The target is a bacterial thioesterase domain-containing protein.

Target sequence: MDTDALASTIPFAATLGIDINEVTPQRVSATMDWAEERCTTGGILHGGALMAFADTIGAVCAVANLPPGAGTATIESKTNFFRAVRQGVVTAVCEPLHIGRTTIVVQTNLTDERAKLVAQVTQTQAVLAG

Starting nanobody, numbered sequentially along the chain: EVQLVESGGGVVQPGGSLRLSCAASGFTFSLYSMEWVRQAPGKGPEWVSSINLVGGQKLYADSVKGRFTISRDNSKNTLYLQMNSLRPEDTALYYCARGLFFTFVPFGSEYDYSSQGTLVTVSS

Here is the predicted structure of the unmutated complex.
Amino acid sequence: MDTDALASTIPFAATLGIDINEVTPQRVSATMDWAEERCTTGGILHGGALMAFADTIGAVCAVANLPPGAGTATIESKTNFFRAVRQGVVTAVCEPLHIGRTTIVVQTNLTDERAKLVAQVTQTQAVLAG
Amino acid sequence: EVQLVESGGGVVQPGGSLRLSCAASGFTFSLYSMEWVRQAPGKGPEWVSSINLVGGQKLYADSVKGRFTISRDNSKNTLYLQMNSLRPEDTALYYCARGLFFTFVPFGSEYDYSSQGTLVTVSS
């Protein structure tokens, strides 16, 4: 998989500095750096940036599991935040929890450089027949 | 320029096997679903099989289920069709097609068919 070409098709991935490392049906992995422009007050990486990161990676995971010719749209996304990120790289790993005829559910774990869980996102993707 | 070049066709007896290849260039192969289509003499095109961009899902026409296997190697920009238990009705020109581009939105995409194809003849 040409993950650089994939990322280039998603303009918001460039805005967020997302680097996609692996895309398989079982697993999608990516990174996003801490950056001042992605922070809220106090030099803490914005919760919305983490949510957008996971949303992007979750959608890619869903596409890897779509039937040929099908599309997808997000139905629901829920984030639990556990730790602030004040520097370094956030790693996302997304795996499917359910691959059904009409829905795909994925879960993304976001971790810091010490492998501590920063956030966990569960996201439901519709399978839209072409 | 998008190019799709098929190979691996030939003459085979009923019950035999062939493996078709489709070499892709001029586009980012790993971002597209891919298909095999065949056209028997005097007939219109018939969809055979489709595979998503990473091989996570595959679809087959009822007429080939259990006998044909679609696969892809994104590192080699190559699509494959393993055809087993071949029958005279499988005789056709086989060609690959570029299918749906990667997208989150439910849009159809344009298909590009090869101009050449590879001929499979199943006969005694």

All structures and binding outcomes here are computed predictions, and none comes from an assay.

In the starting binder, Val54 rests against the target's Pro25 and Ala64, while Phe104 touches Ile10, Ala59, Val63 and Thr72 and shares a backbone hydrogen bond with Thr72. What verdict would you give Val54Pro + Phe104Pro? Unfavourable: predicted binding falls steeply, and the candidate cannot be placed on the target with confidence. Proline restricts the backbone and may distort either loop, but we cannot tell which mutation is responsible.

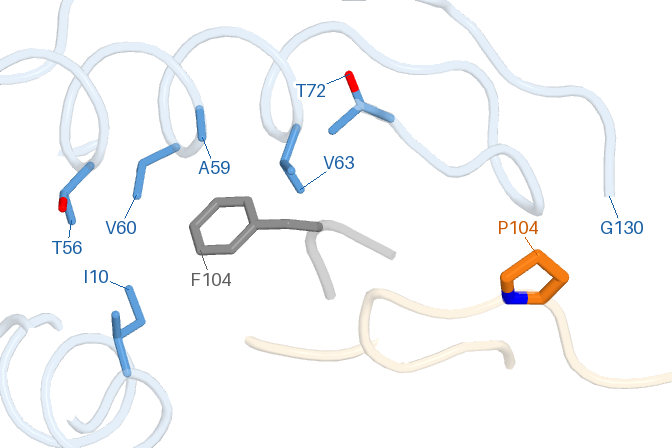
Phe104Pro, laid onto the earlier pose near target Ile10, Ala59, Val63 and Thr72, with the old side chain gray, the new one orange and target residues blue. These views use one predicted model apiece and draw its polar contacts as dashes; the description keeps to bonds found in a majority of the models.

The binder's Asn52 hydrogen-bonds to the target backbone at Ala64 and Leu66 and leans on Pro68. Should Asn52Phe bind worse than the starting design? Yes, it is predicted to bind far worse, and no reliable pose emerges. A phenyl ring cannot make those hydrogen bonds, and it is probably too bulky to sit so close to the target's main chain.

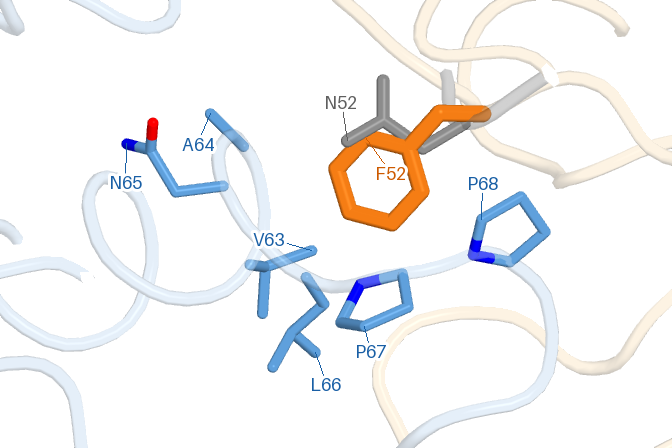
Asn52Phe beside the target stretch from Val63 to Pro68.

Return to the binder's Phe104, with its ring against the target's Ile10, Ala59, Val63 and Thr72. Does Phe104Gly leave the target bound more firmly? No, about as firmly in the prediction, so we keep the starting design. Gly104 only grazes target Gly71, and the hydrogen bond to Thr72 is gone. The contacts do not explain why losing so much costs so little.

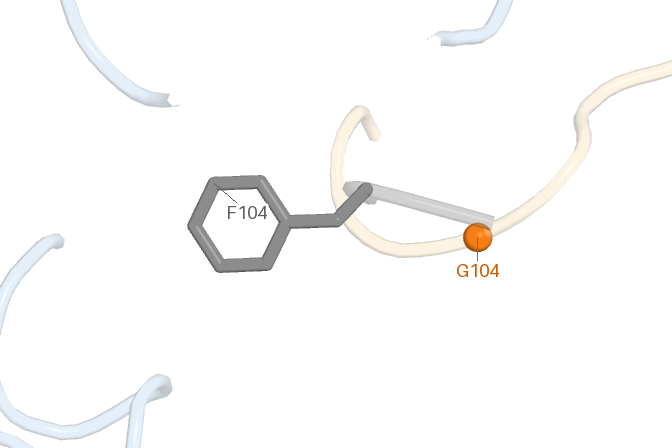
Phe104Gly, with the old binder laid onto the new pose and no target residue near enough to draw.

The binder's Phe107 has no lasting contact with the target. True or false: Phe107Gln binds less tightly than the starting design. False; it is predicted to bind far more tightly, and we carry it forward. Gln107 forms a backbone-to-backbone hydrogen bond with target Gly69, while binder Leu100 eases away from that glycine. Since the bond uses main-chain atoms, the side chain probably helps indirectly, perhaps by letting the loop settle differently.

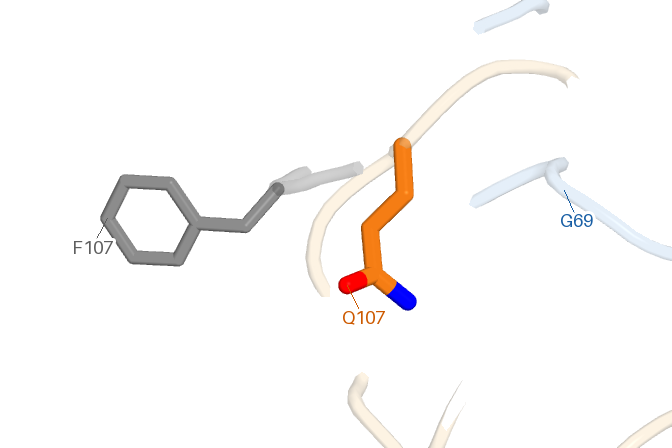
Phe107Gln near target Gly69, with the old binder laid onto the new pose.

In this new background, binder Phe102 sits among the target's Leu6, Thr9, Ile10 and Val63. How would you judge Phe102Val? Unfavourably, because computed binding drops sharply. Val102 reaches only Leu6, and although binder Leu53 now touches Val63, that does not make up the loss. A short, branched side chain seems unable to span this largely hydrophobic patch.

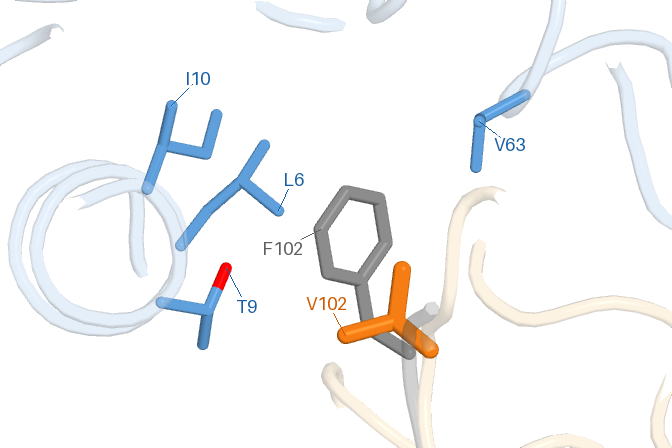
Phe102Val with target Leu6, Thr9, Ile10 and Val63.

Ser50 of the binder lies against the target's Pro68. If we are choosing designs to keep, should we expect Ser50Gly to bind worse than the best design so far? Yes, much worse, according to the prediction. Gly50 hardly reaches Pro68, and binder Phe102 loses touch with target Thr9. Even a small side chain may be a useful support for the proline ring, and glycine may also loosen the binder's own strand.

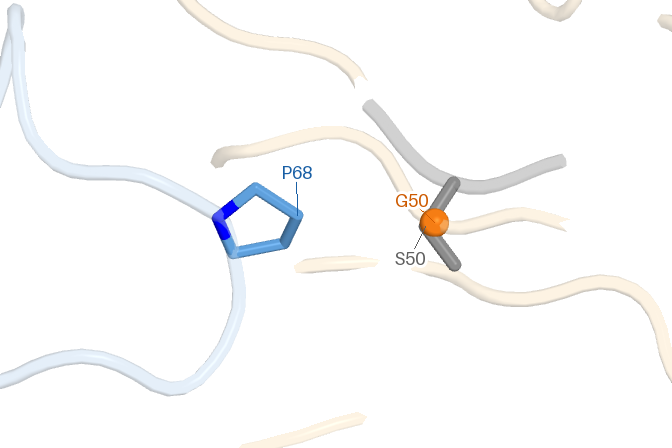
Ser50Gly next to target Pro68.

The binder's Leu31 touches Ala5 and Leu6 in the helix near the target's N-terminus. Do you think Leu31Phe holds the target more firmly than the best design so far? No, the modelled hold is weaker. Phe31 keeps both contacts and adds target Asp2, but binder Leu53 loses target Met1 and binder Phe102 loses target Thr9. The larger ring may gain its contact by disturbing its neighbours.

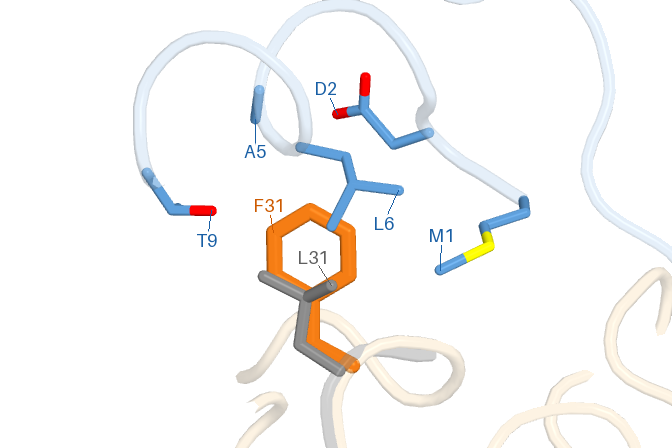
Leu31Phe with target Met1, Asp2, Ala5, Leu6 and Thr9.

Leu100 of the binder now only brushes the target's Gly69. True or false: Leu100Asn binds less tightly than the best design so far. False; predicted binding is tighter, and Asn100 joins Gln107 in the design we carry on. The asparagine brushes Gly69 just as lightly, so the contacts offer no explanation. Possibly a polar residue suits a spot where leucine has little target surface to bury itself against.

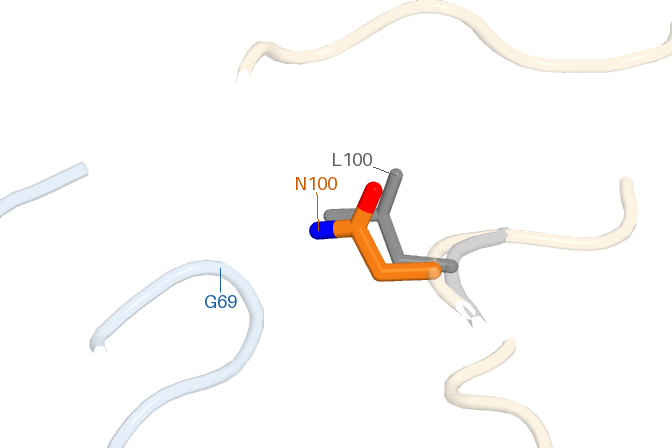
Leu100Asn beside target Gly69.

The binder's Leu53 touches only target Met1, and its Lys58 makes no stable contact. What is your verdict on Leu53Phe + Lys58Ser? Favourable: computed binding goes up, and both mutations are kept. Phe53 reaches the target's Met1, Leu6, Val23, Val63 and Ala64, while Ser58 stays clear of the target. Elsewhere, binder Leu59 gains target Pro67 and binder Phe102 loses target Ile10. A ring filling a hydrophobic hollow is a plausible cause, though this candidate does not separate the two mutations.

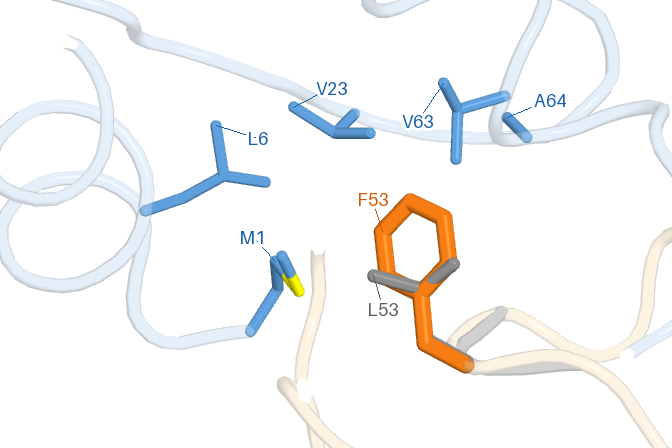
Leu53Phe among target Met1, Leu6, Val23, Val63 and Ala64.

With that pair in place, binder Phe102 bridges the target's Leu6 and Val63. Should Phe102Leu bind worse than the best design so far? Yes, it is expected to bind worse. Leu102 keeps Leu6 alone, while binder Phe53 loses target Val23 and binder Phe104 no longer nestles against target Thr72. As with valine, being hydrophobic appears insufficient without the reach and shape of the ring.

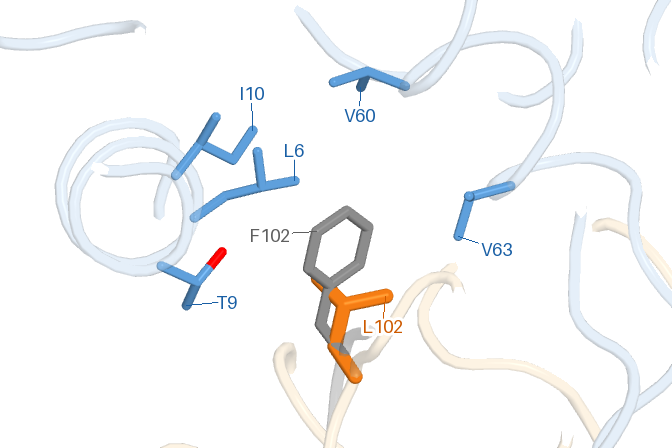
Phe102Leu with target Leu6, Thr9, Ile10, Val60 and Val63.

Consider the binder's Phe53, surrounded by target Met1, Leu6, Val23, Val63 and Ala64. Does Phe53Gln leave the target more firmly bound than the best design so far does? No, far less firmly, by prediction. Gln53 retains just a glancing contact with Met1. This single mutation shows that position 53 matters in its own right, presumably because a polar amide is a poor partner for these nonpolar side chains.

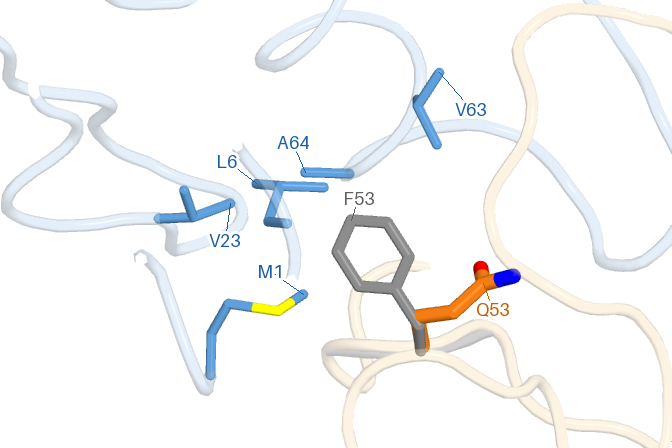
Phe53Gln with target Met1, Leu6, Val23, Val63 and Ala64.

Binder Leu31 still rests on the target's Ala5 and Leu6. True or false: Leu31Met binds less tightly than the best design so far. False; modelled binding is roughly equal, and leucine stays. Met31 touches the same residues, and binder Phe102 regains target Thr9. A flexible side chain of similar size seems to do the same job.

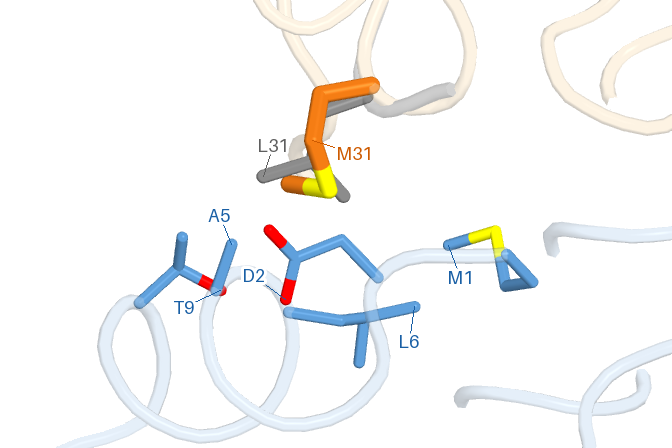
Leu31Met near target Met1, Asp2, Ala5, Leu6 and Thr9.

The binder's Ile51 skims target Pro68, while its Phe53 occupies the hollow lined by Met1, Leu6, Val23, Val63 and Ala64. How would you rate Ile51Arg + Phe53Thr? Unfavourably, with a large fall in predicted binding. Arg51 skims Pro68 as before, and Thr53 has no persistent target contact. Emptying the hollow would fit the glutamine result, but a charge at the usually inward-facing position 51 could also hurt.

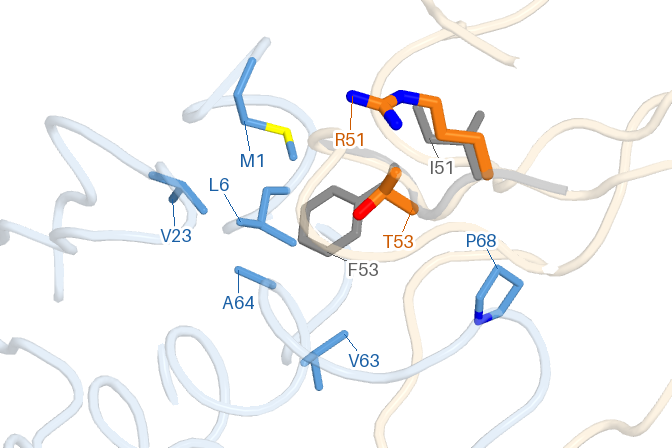
Ile51Arg + Phe53Thr with target Met1, Leu6, Val23, Val63, Ala64 and Pro68.

Next door, binder Val54 meets the target's Pro25 and Ala64. Would you expect Val54Tyr to bind worse than the best design so far? Yes, it is computed to bind far worse. Tyr54 keeps those partners, adds target Met1, Val23 and Thr24, and hydrogen-bonds to the Val23 backbone. Binder Ser33 also reaches target Pro68, and binder Asn100 touches and bonds to target Gly69. However, the binder's Ser30 and Asn52 lose their hydrogen bonds to the target backbone at Asp2 and Ala64 respectively, and its Phe53 loses Met1. The big ring probably shifts the interface, trading well-placed interactions for less useful ones.

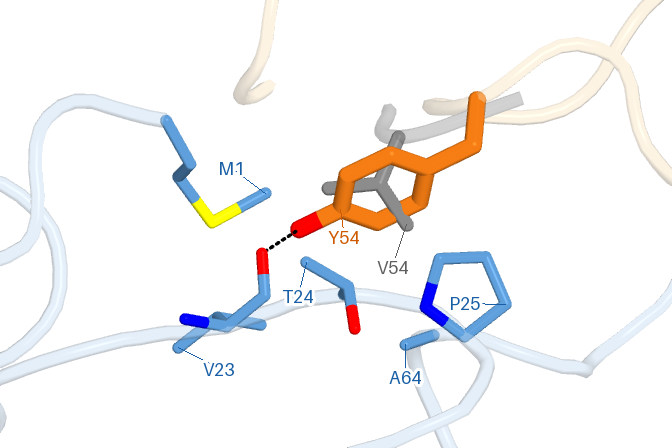
Val54Tyr with target Met1, Val23, Thr24, Pro25 and Ala64.

Take binder Leu31 again, against target Ala5 and Leu6. Does Leu31His give a firmer hold than the best design so far? No, the predicted hold is about the same, and the mutation is not kept. His31 preserves both contacts. Binder Val54 gains target Val23 and binder Phe102 gains target Ile10, while binder Phe53 loses target Met1 and Leu6, so the shifts may roughly cancel.

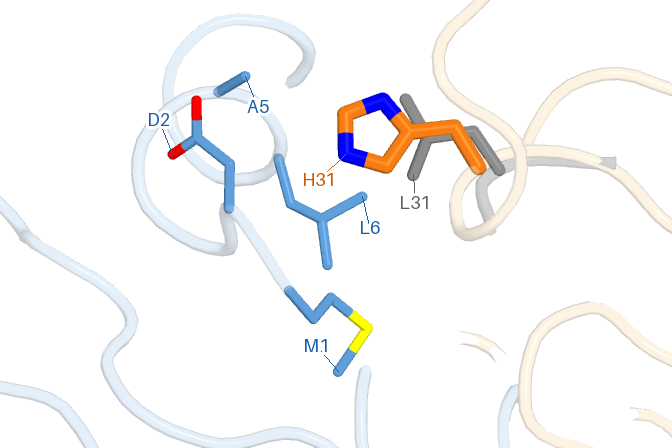
Leu31His beside target Met1, Asp2, Ala5 and Leu6.

The binder's Phe53 and Phe102 both press on target Leu6 and Val63, with Phe53 also reaching Met1, Val23 and Ala64. True or false: Phe53Leu + Phe102Met binds less tightly than the best design so far. True; it is predicted to bind much less tightly. Met102 keeps Leu6 and Val63, but Leu53 only grazes Met1 and Val63. Binder Leu59 also loses target Pro67, and binder Phe104 loses target Val60. The contacts suggest an underfilled hollow at position 53, although either mutation may contribute.

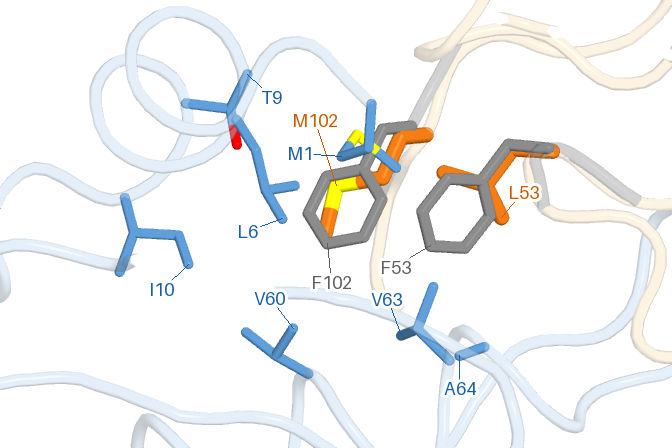
Phe53Leu + Phe102Met with target Met1, Leu6, Thr9, Ile10, Val60, Val63 and Ala64.

The best design overall carries Leu53Phe + Lys58Ser + Leu100Asn + Phe107Gln. It is predicted to bind far better than the starting nanobody, and its interface is modelled with confidence.

Its sequence: EVQLVESGGGVVQPGGSLRLSCAASGFTFSLYSMEWVRQAPGKGPEWVSSINFVGGQSLYADSVKGRFTISRDNSKNTLYLQMNSLRPEDTALYYCARGNFFTFVPQGSEYDYSSQGTLVTVSS

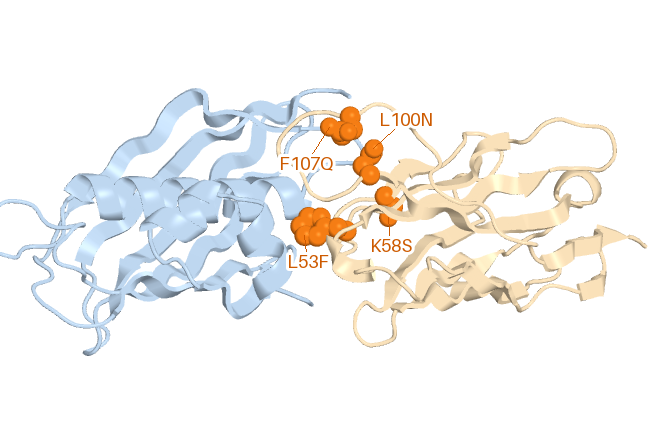
The whole final complex, with the target pale blue, the binder pale orange and the side chains that differ from the start as orange spheres.

So what does this target want from a binder? The predictions favour phenylalanine at binder positions 53 and 102, covering the hydrophobic surface around target Leu6 and Val63. Along the target stretch from Ala64 to Gly69, they favour a close fit from modest side chains: binder Ser50 against Pro68, Asn52 bonding to the target backbone, and a compact Val54. They also prefer polar residues at binder positions 100 and 107, with the backbone of Gln107 bonding to target Gly69.

Binder position 31 is more forgiving, taking leucine, methionine or histidine about equally, though phenylalanine fares worse. Binder Phe104 makes broad contact, yet glycine does about as well there in the starting background. The predictions argue against smaller or polar side chains at 53, smaller aliphatic ones at 102, glycine at 50, bulky rings at 52 or 54, and the pair of prolines at 54 and 104. An added contact is no guarantee of better predicted binding, especially when it displaces hydrogen bonds already in place.